Substitutions in an antibody Fv directed at a Kazal-like domain

The target is a Kazal-like domain-containing protein from Protacanthopterygii: MFVCILNVVSLYQRQCFPMCYNYQLPGCPFNFEPVCGSNGVTYANECVLCDTIRETRRKILIVKCGPC

The starting Fv, with VH and VL each numbered sequentially, is: VH: QVQLQQSGAELVRPGASVTLSCKASGYNSTYLDIHWVKQTPVHGLEWIGTIRLGLGTTAYNQKFKGKAILTAGKSSSTAYMELRSLTSEDSAVYYCTGEYGGAIYWGQGTLVTVSA VL: DVVMTQTPLSLPVSLGDQASISCRSSQSLVNSNGNNLLHWYLQKPGQSPNLLIYKASNRASGVPDRFSGSGSGTDFTLKISRVEAEDLGVYFCSQGLQRPYTFGGGTKLEIK

Predicted starting complex, target first:
Amino acid sequence: MFVCILNVVSLYQRQCFPMCYNYQLPGCPFNFEPVCGSNGVTYANECVLCDTIRETRRKILIVKCGPC
Amino acid sequence: QVQLQQSGAELVRPGASVTLSCKASGYNSTYLDIHWVKQTPVHGLEWIGTIRLGLGTTAYNQKFKGKAILTAGKSSSTAYMELRSLTSEDSAVYYCTGEYGGAIYWGQGTLVTVSA
Amino acid sequence: DVVMTQTPLSLPVSLGDQASISCRSSQSLVNSNGNNLLHWYLQKPGQSPNLLIYKASNRASGVPDRFSGSGSGTDFTLKISRVEAEDLGVYFCSQGLQRPYTFGGGTKLEIK
């Protein structure tokens, strides 16, 4: 179970790797647990963010636990 | 803005089947998960199941296996729910709902009335 | 299944009253991130449910600050500090932790 890796020394935004391995078919949970992506987009939950990563093949990190 | 537009009210006889639809628009992704929810005065809100538009995979509440069949249209923007072997217990308002971006969207509901 | 028990079933109020609604789950709703996956919806007459509170205590966009949620684990409370006419309807709690996703039986907030 991993949520975040932070570099607090750099004074940069906290950035966490989404745990996309945890989300298996058939689909995302019926759950509103929003996260803010490093691309400035709010996702309804981590699973939805992970779908976006798979679809776009872009690295998107979590910069806030909650809406942007 | 995502919109979920549901099909109109149905008046059907016991023993028949009915298919309800939920058309999603205003999203820009290959996949969208649509959840179906039954509402009755006696049981309140009950999650029926989920279908992933774009892929067609499903997960069901065990209570509704055999009663409800979830499918997706060829264009992958419409979710369908077939309710089989209808009885008066199936009279309800049925909602589709989904999460996209930073919000939750609900369809307007479809009233199904099962009457002899 | 996670059983969600709401009390009261009916809550008669006068406009301007405080209201308090309880939701209890049959098991903890805390996920591996430490979040309580307990959500509150309001269904106004003739409408679909609308999200009010997510993760026990966070107001959804556009929800007035007279609504507040609290609690953790298995015991949760929704409070309305001063009831207005547009607050009338049925309130549902829900859990998003595990399948089958389940709802409380509802609390009807109505005029005395």

All structures and binding effects described here come from computation, not measurement.

(1) Carrying VH Leu55→Lys and VH Thr57→Asp, the binder is predicted to bind about as well as the starting design, which remains the current lead. VH position 55 makes no steady contact with either side chain. VH Asp57 still rests against target Pro26 but loses the threonine's hydrogen bond to its backbone. VL Arg99 gains a bond to that backbone, which may compensate.

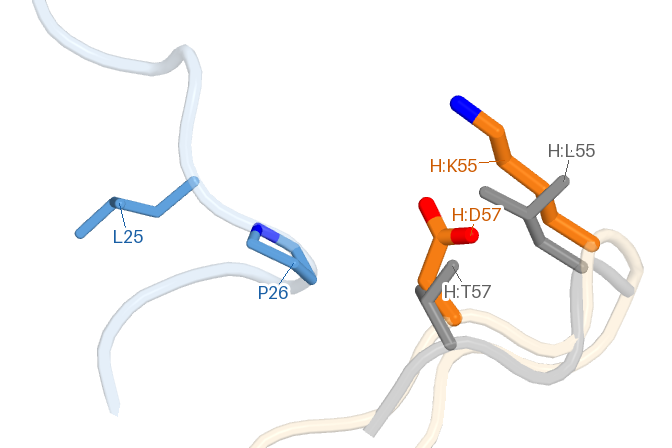
VH Thr57→Asp and VH Leu55→Lys with target Leu25 and Pro26; in all close-ups, old side chains are gray, new ones orange and target residues blue. Throughout, dashed lines are the polar contacts of just the one model drawn; the discussion ignores those that don't recur across predictions.

(2) Predicted binding after VH Asp33→Ser and VH Gly101→Arg is far better, and this variant becomes the current lead. VH Ser33 preserves the hydrogen bond to the target Cys28 backbone while removing a negative charge near target Asp51. VH Arg101 keeps the backbone bond to target Ala44 and adds packing against Val41. VH Ser29 and Tyr31 also gain contacts with the target helix bearing Asp51, Arg54 and Glu55. Both reduced repulsion and added packing could contribute.

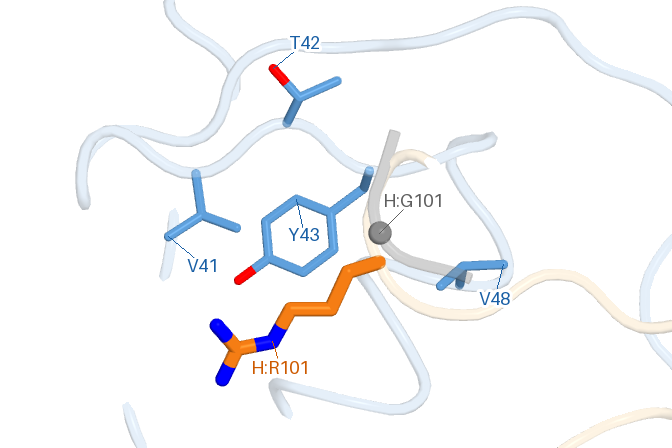
VH Gly101→Arg with target Val41, Thr42, Tyr43 and Val48.

(3) Computed affinity following VL Asn33→Ile and VL Gly96→Ser falls sharply relative to the current lead, and no reliable bound structure emerges. Isoleucine cannot reproduce the asparagine's hydrogen bond to target Glu33. VL Gly96 only grazes target Phe30 and Asn31, but may leave little room for a side chain.

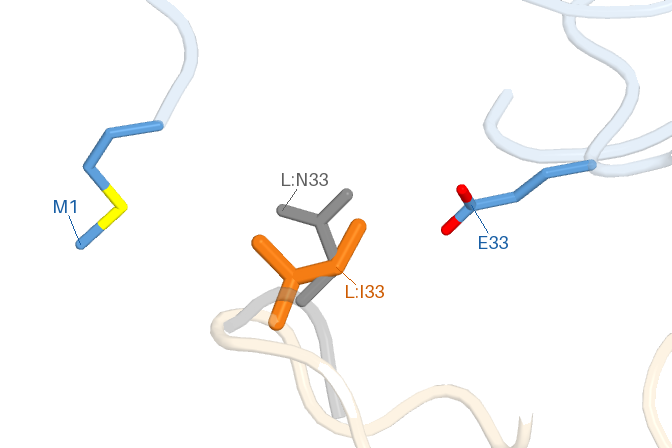
VL Asn33→Ile, overlaid on the earlier pose, with target Met1 and Glu33.

(4) With VH Tyr31→Trp and VH His35→Tyr, the binder is expected to bind far worse than the current lead, and its placement is uncertain. In the lead, VH Tyr31 lies against target Asp51, Arg54 and Glu55, and VH His35 against target Phe30. Both replacements are larger, so crowding is plausible at either site.

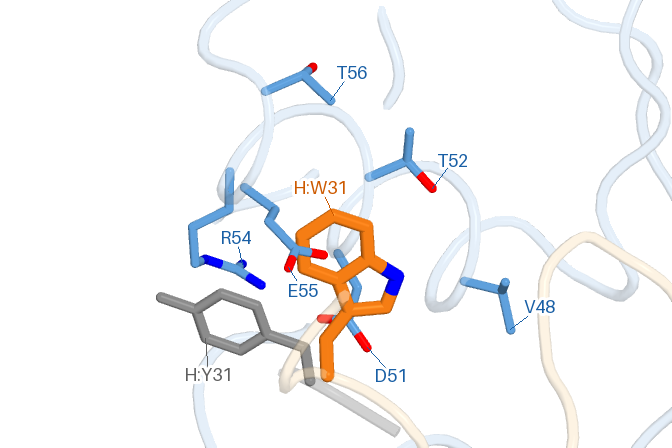
VH Tyr31→Trp, overlaid on the earlier pose, with target Asp51, Arg54, Glu55 and their neighbours.

(5) Modelled binding after VH Tyr31→Leu and VH Leu55→Lys is worse than that of the current lead. VH Leu31 touches target Thr52 and Glu55 but misses Asp51 and Arg54, and VH Lys55 only brushes Glu55. VH Ser29 and Arg52 each lose a hydrogen bond, although VL gains contacts with target Asn31. Since the lysine appeared tolerated in round 1, losing the broad aromatic ring is the likelier cause.

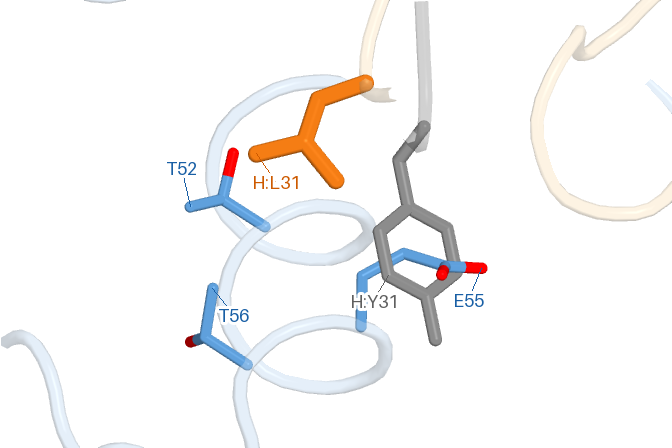
VH Tyr31→Leu, with the earlier binder overlaid on the new pose, beside target Thr52, Glu55 and Thr56.

(6) Predicted affinity decreases from that of the current lead following VH Ser29→Thr and VH Arg52→Asn. VH Thr29 loses the serine's hydrogen bond to target Glu55. VH Arg52 forms a salt bridge with target Asp51, bonds to the Tyr23 backbone and packs against Gly27, whereas the shorter, neutral asparagine offers only a hydrogen bond to Asp51. These losses apparently outweigh removing a positive charge near target Arg54.

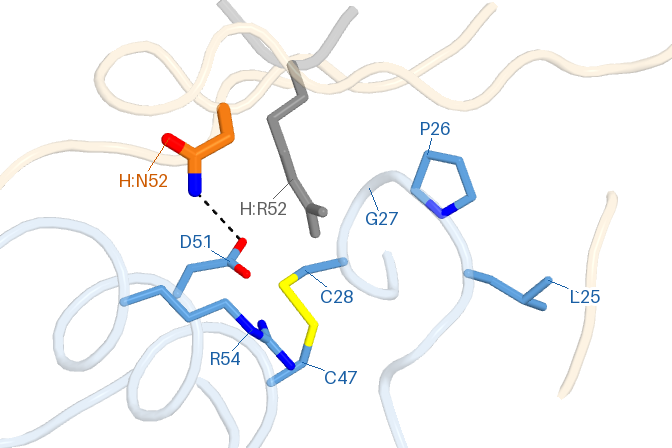
VH Arg52→Asn with target Gly27, Asp51, Arg54 and their neighbours.

(7) Carrying VH Thr50→Ser and VL Asn33→Ser, the binder is computed to bind worse than the current lead. Both side chains shrink and lose their partners: target Gly27 for VH position 50, and target Glu33 for VL position 33. A new hydrogen bond from VH His35 to the target Cys28 backbone seems insufficient to compensate.

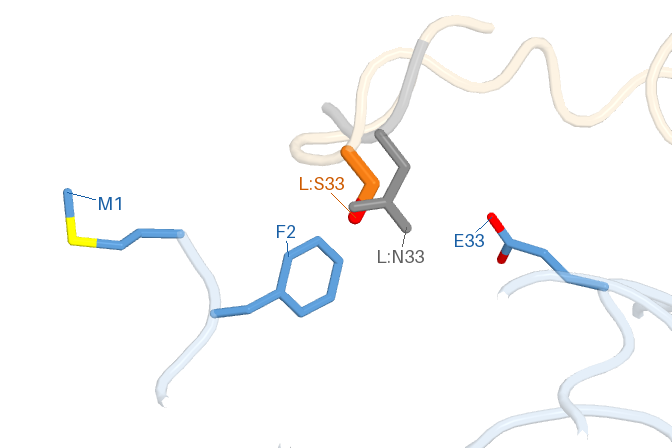
VL Asn33→Ser with target Met1, Phe2 and Glu33.

(8) Binding after VH Ser29→Asp and VL Leu37→Ile is predicted to be worse than that of the current lead. VL Ile37 retains the packing against target Asn31 and Glu33, but VH Asp29 loses the bond to target Glu55, which may repel it. VH Arg52 gains contacts along the helix, while VH Tyr31 loses packing and VH Ser33 its hydrogen bond. The aspartate is therefore the more probable culprit.

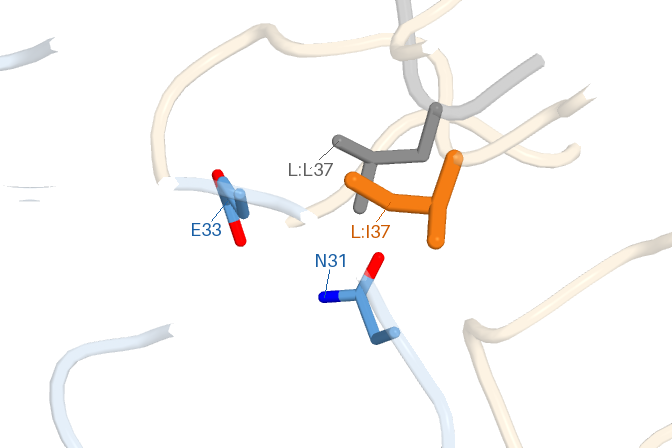
VL Leu37→Ile with target Asn31 and Glu33.

(9) Expected affinity following VH Arg101→Lys and VL Gly96→Ser drops far below that of the current lead, with no dependable pose. Lysine keeps the charge but may not match the arginine's packing against target Val41. The serine recurs from round 3, which casts suspicion on it, although it is never tested alone.

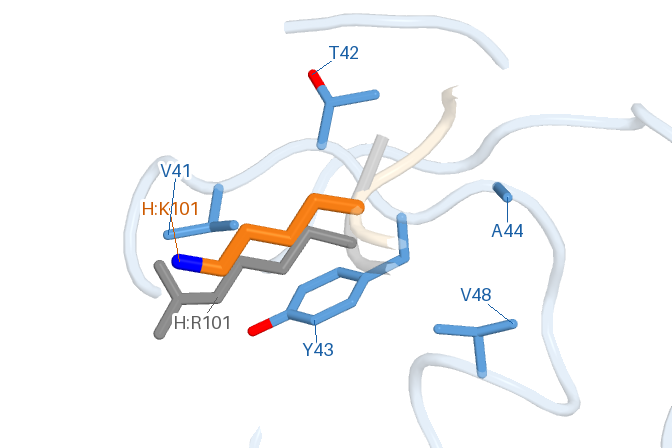
VH Arg101→Lys, overlaid on the earlier pose, with target Val41, Ala44 and their neighbours.

(10) With VH Gly102→Phe and VH Ala103→Asp, the binder is modelled as binding far worse than the current lead. VH Phe102 keeps the backbone bond to target Thr42 and adds packing against Phe32, Pro34, Thr42 and Pro67, while VH Asp103 loses only the alanine's faint contacts with target Phe32 and Ala44. The contacts do not explain the decline, though placing a charge beside nonpolar residues may be costly.

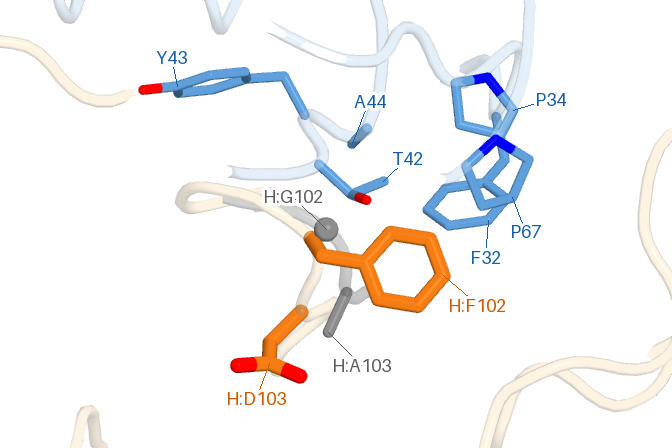
VH Gly102→Phe and VH Ala103→Asp with target Phe32, Pro34, Thr42, Tyr43, Ala44 and Pro67.

(11) Computed binding after VH Thr50→Val and VL Arg99→Glu is better than that of the current lead, and both are carried forward. VH Val50 still packs against target Gly27, suggesting that this site needs the branched shape absent in round 7 more than a hydroxyl. VL Glu99 gives up the arginine's bond to the Gly27 backbone. Meanwhile, VH His35 bonds to the target Cys28 backbone and VH Thr30 packs against target Glu55. Neither substitution can be credited alone.

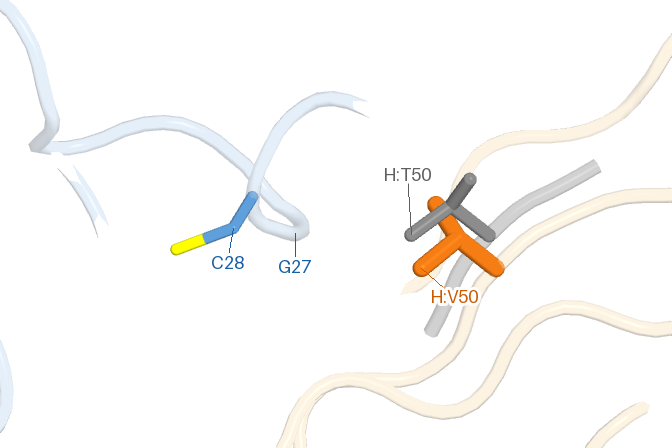
VH Thr50→Val with target Gly27 and Cys28.

(12) Predicted affinity following VH Thr57→Lys and VL Tyr101→Met decreases greatly against the current lead, and the complex cannot be modelled with confidence. The threonine engages target Pro26, and the tyrosine covers target Pro29 and Phe30. A flexible methionine may replace that ring poorly, and lysine may be too long for its site.

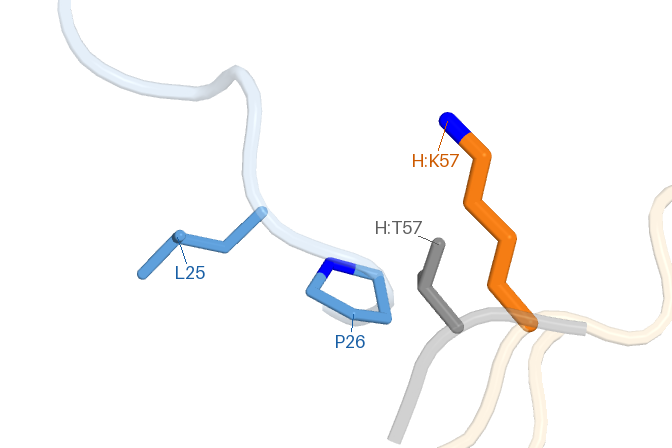
VH Thr57→Lys with target Leu25 and Pro26.

(13) Carrying VH Ala103→Phe and VL Asn35→Lys, the binder is expected to bind far worse than the current lead and finds no convincing pose. VL Asn35 hydrogen-bonds to target Glu33, and an opposite charge need not reproduce that geometry. VH Ala103 sits at the edge of target Phe32 and Ala44. Together with round 10, this hints that it tolerates larger residues poorly.

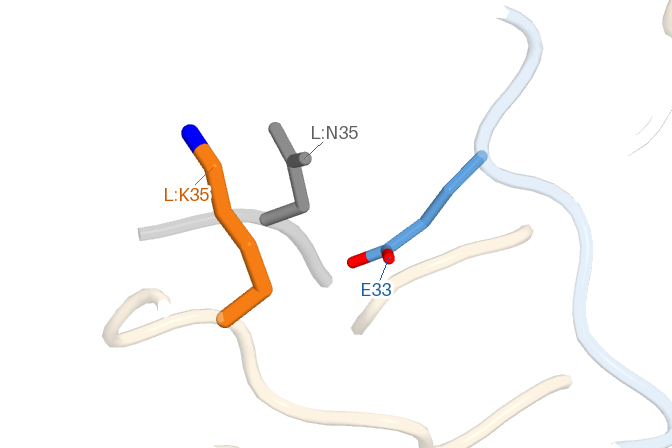
VL Asn35→Lys with target Glu33.

(14) Modelled binding after VH Glu99→Leu and VH Gly102→Pro improves on the current lead, and both are retained. VH Leu99 exchanges the glutamate's hydrogen bonds to target Asn31 and Asn45 for packing against Phe30, Asn31, Phe32 and Ala44, a largely nonpolar patch that plausibly prefers an uncharged partner. VH Pro102, lacking a backbone NH, packs against target Thr42 instead of bonding to it, and may stiffen the loop. The backbone bond to target Ala44 passes from VH Arg101 to Tyr100, and the arginine gains contact with target Tyr43.

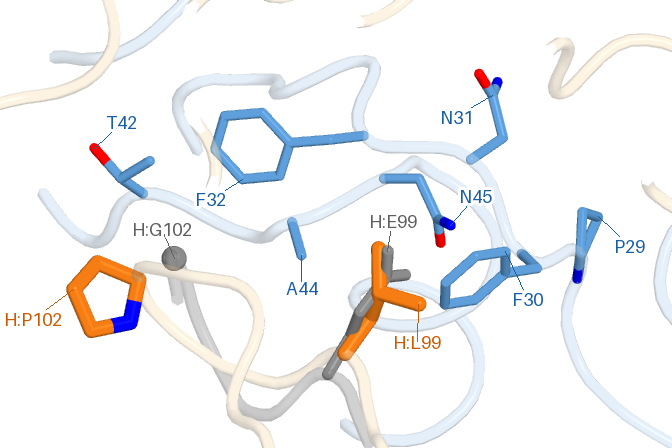
VH Glu99→Leu and VH Gly102→Pro with target Phe30, Asn31, Phe32, Thr42, Ala44 and their neighbours.

(15) Computed affinity following VH Thr58→Val and VL Ser32→Ile is roughly maintained, and the current lead stands. VH position 58 only skims target Pro26 before and after, and VL position 32 has no steady contact. Added hydrophobicity seems to achieve little at these peripheral sites.

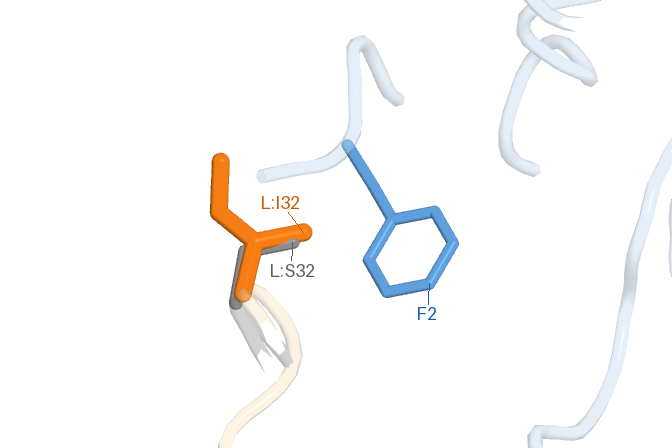
VL Ser32→Ile with target Phe2.

(16) With VH Ser33→Ala and VL Tyr54→Phe, the binder is predicted to bind worse than the current lead. Each substitution removes a hydroxyl. VL Phe54 keeps its packing against target Phe32 and Pro34 and adds Pro67. VH Ala33 still touches target Gly27 and Cys28 but loses the hydrogen bond to the Cys28 backbone, the more evident cost.

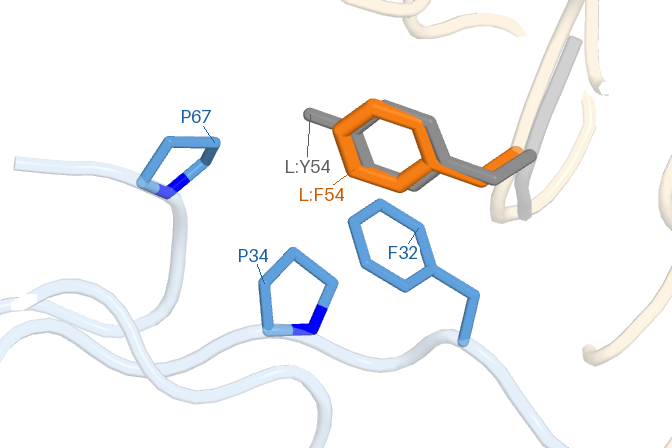
VL Tyr54→Phe with target Phe32, Pro34 and Pro67.

(17) Expected binding after VH Ser29→Tyr and VH Ser33→Gln is far worse than that of the current lead. VH Tyr29 scarcely reaches target Glu55 and loses the hydrogen bond. VH Gln33 bonds to target Asp51 but gives up both the Cys28 backbone bond and the Gly27 packing. Both sites appear to suit a short hydroxyl-bearing side chain.

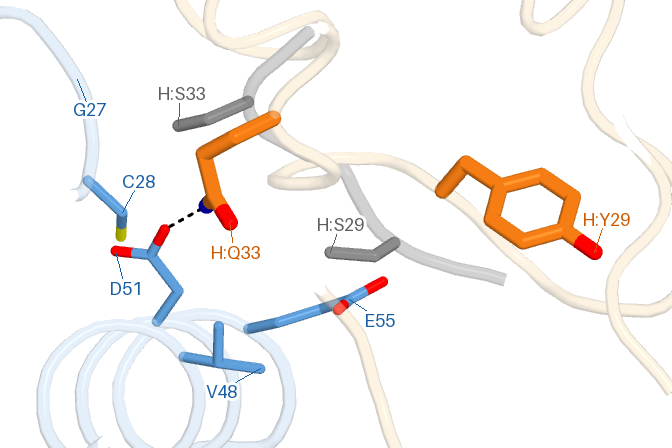
VH Ser33→Gln and VH Ser29→Tyr with target Gly27, Cys28, Val48, Asp51 and Glu55.

The best design overall comes from round 14 and is predicted, with a confidently modelled interface, to bind far better than the starting Fv. It combines VH Asp33→Ser, Thr50→Val, Glu99→Leu, Gly101→Arg and Gly102→Pro with VL Arg99→Glu.

Its sequence is: VH: QVQLQQSGAELVRPGASVTLSCKASGYNSTYLSIHWVKQTPVHGLEWIGVIRLGLGTTAYNQKFKGKAILTAGKSSSTAYMELRSLTSEDSAVYYCTGLYRPAIYWGQGTLVTVSA VL: DVVMTQTPLSLPVSLGDQASISCRSSQSLVNSNGNNLLHWYLQKPGQSPNLLIYKASNRASGVPDRFSGSGSGTDFTLKISRVEAEDLGVYFCSQGLQEPYTFGGGTKLEIK

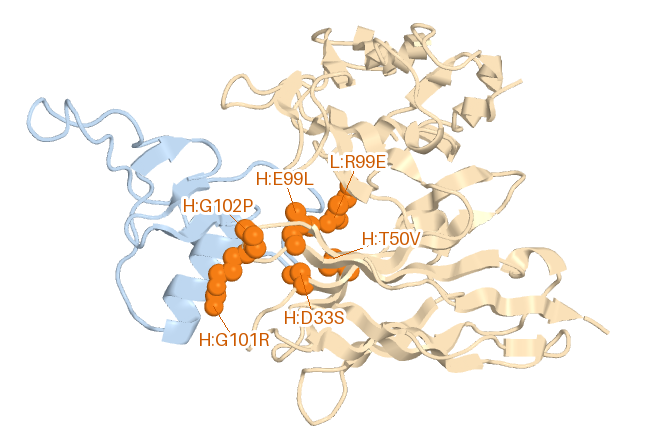
The final complex, with the target pale blue, the binder pale orange and side chains that differ from the start as orange spheres.

Because every round pairs two substitutions, preferences at single positions remain inferences. The predictions favor nonpolar and aromatic side chains around target Phe30 and Phe32, including VH Leu99, VL Tyr54 and VL Tyr101, with VH Arg101 and Pro102 against the Val41–Tyr43 strand. Along target Pro26–Cys28, they favor compact residues: VH Val50 for packing, and VH Ser33 for a backbone hydrogen bond. The target helix is best met by VH Arg52 at Asp51, the ring of VH Tyr31, and the hydroxyls of VH Ser29 and Thr30 at Glu55. Target Glu33 is well served by VL Asn31, Asn33 and Asn35.

The predictions disfavor acidic residues near target Asp51 and Glu55, loss of the short polar side chains that bond to target Cys28, Glu33 and Glu55, and, more tentatively, added bulk at VH His35, VH Ala103 or VL Gly96.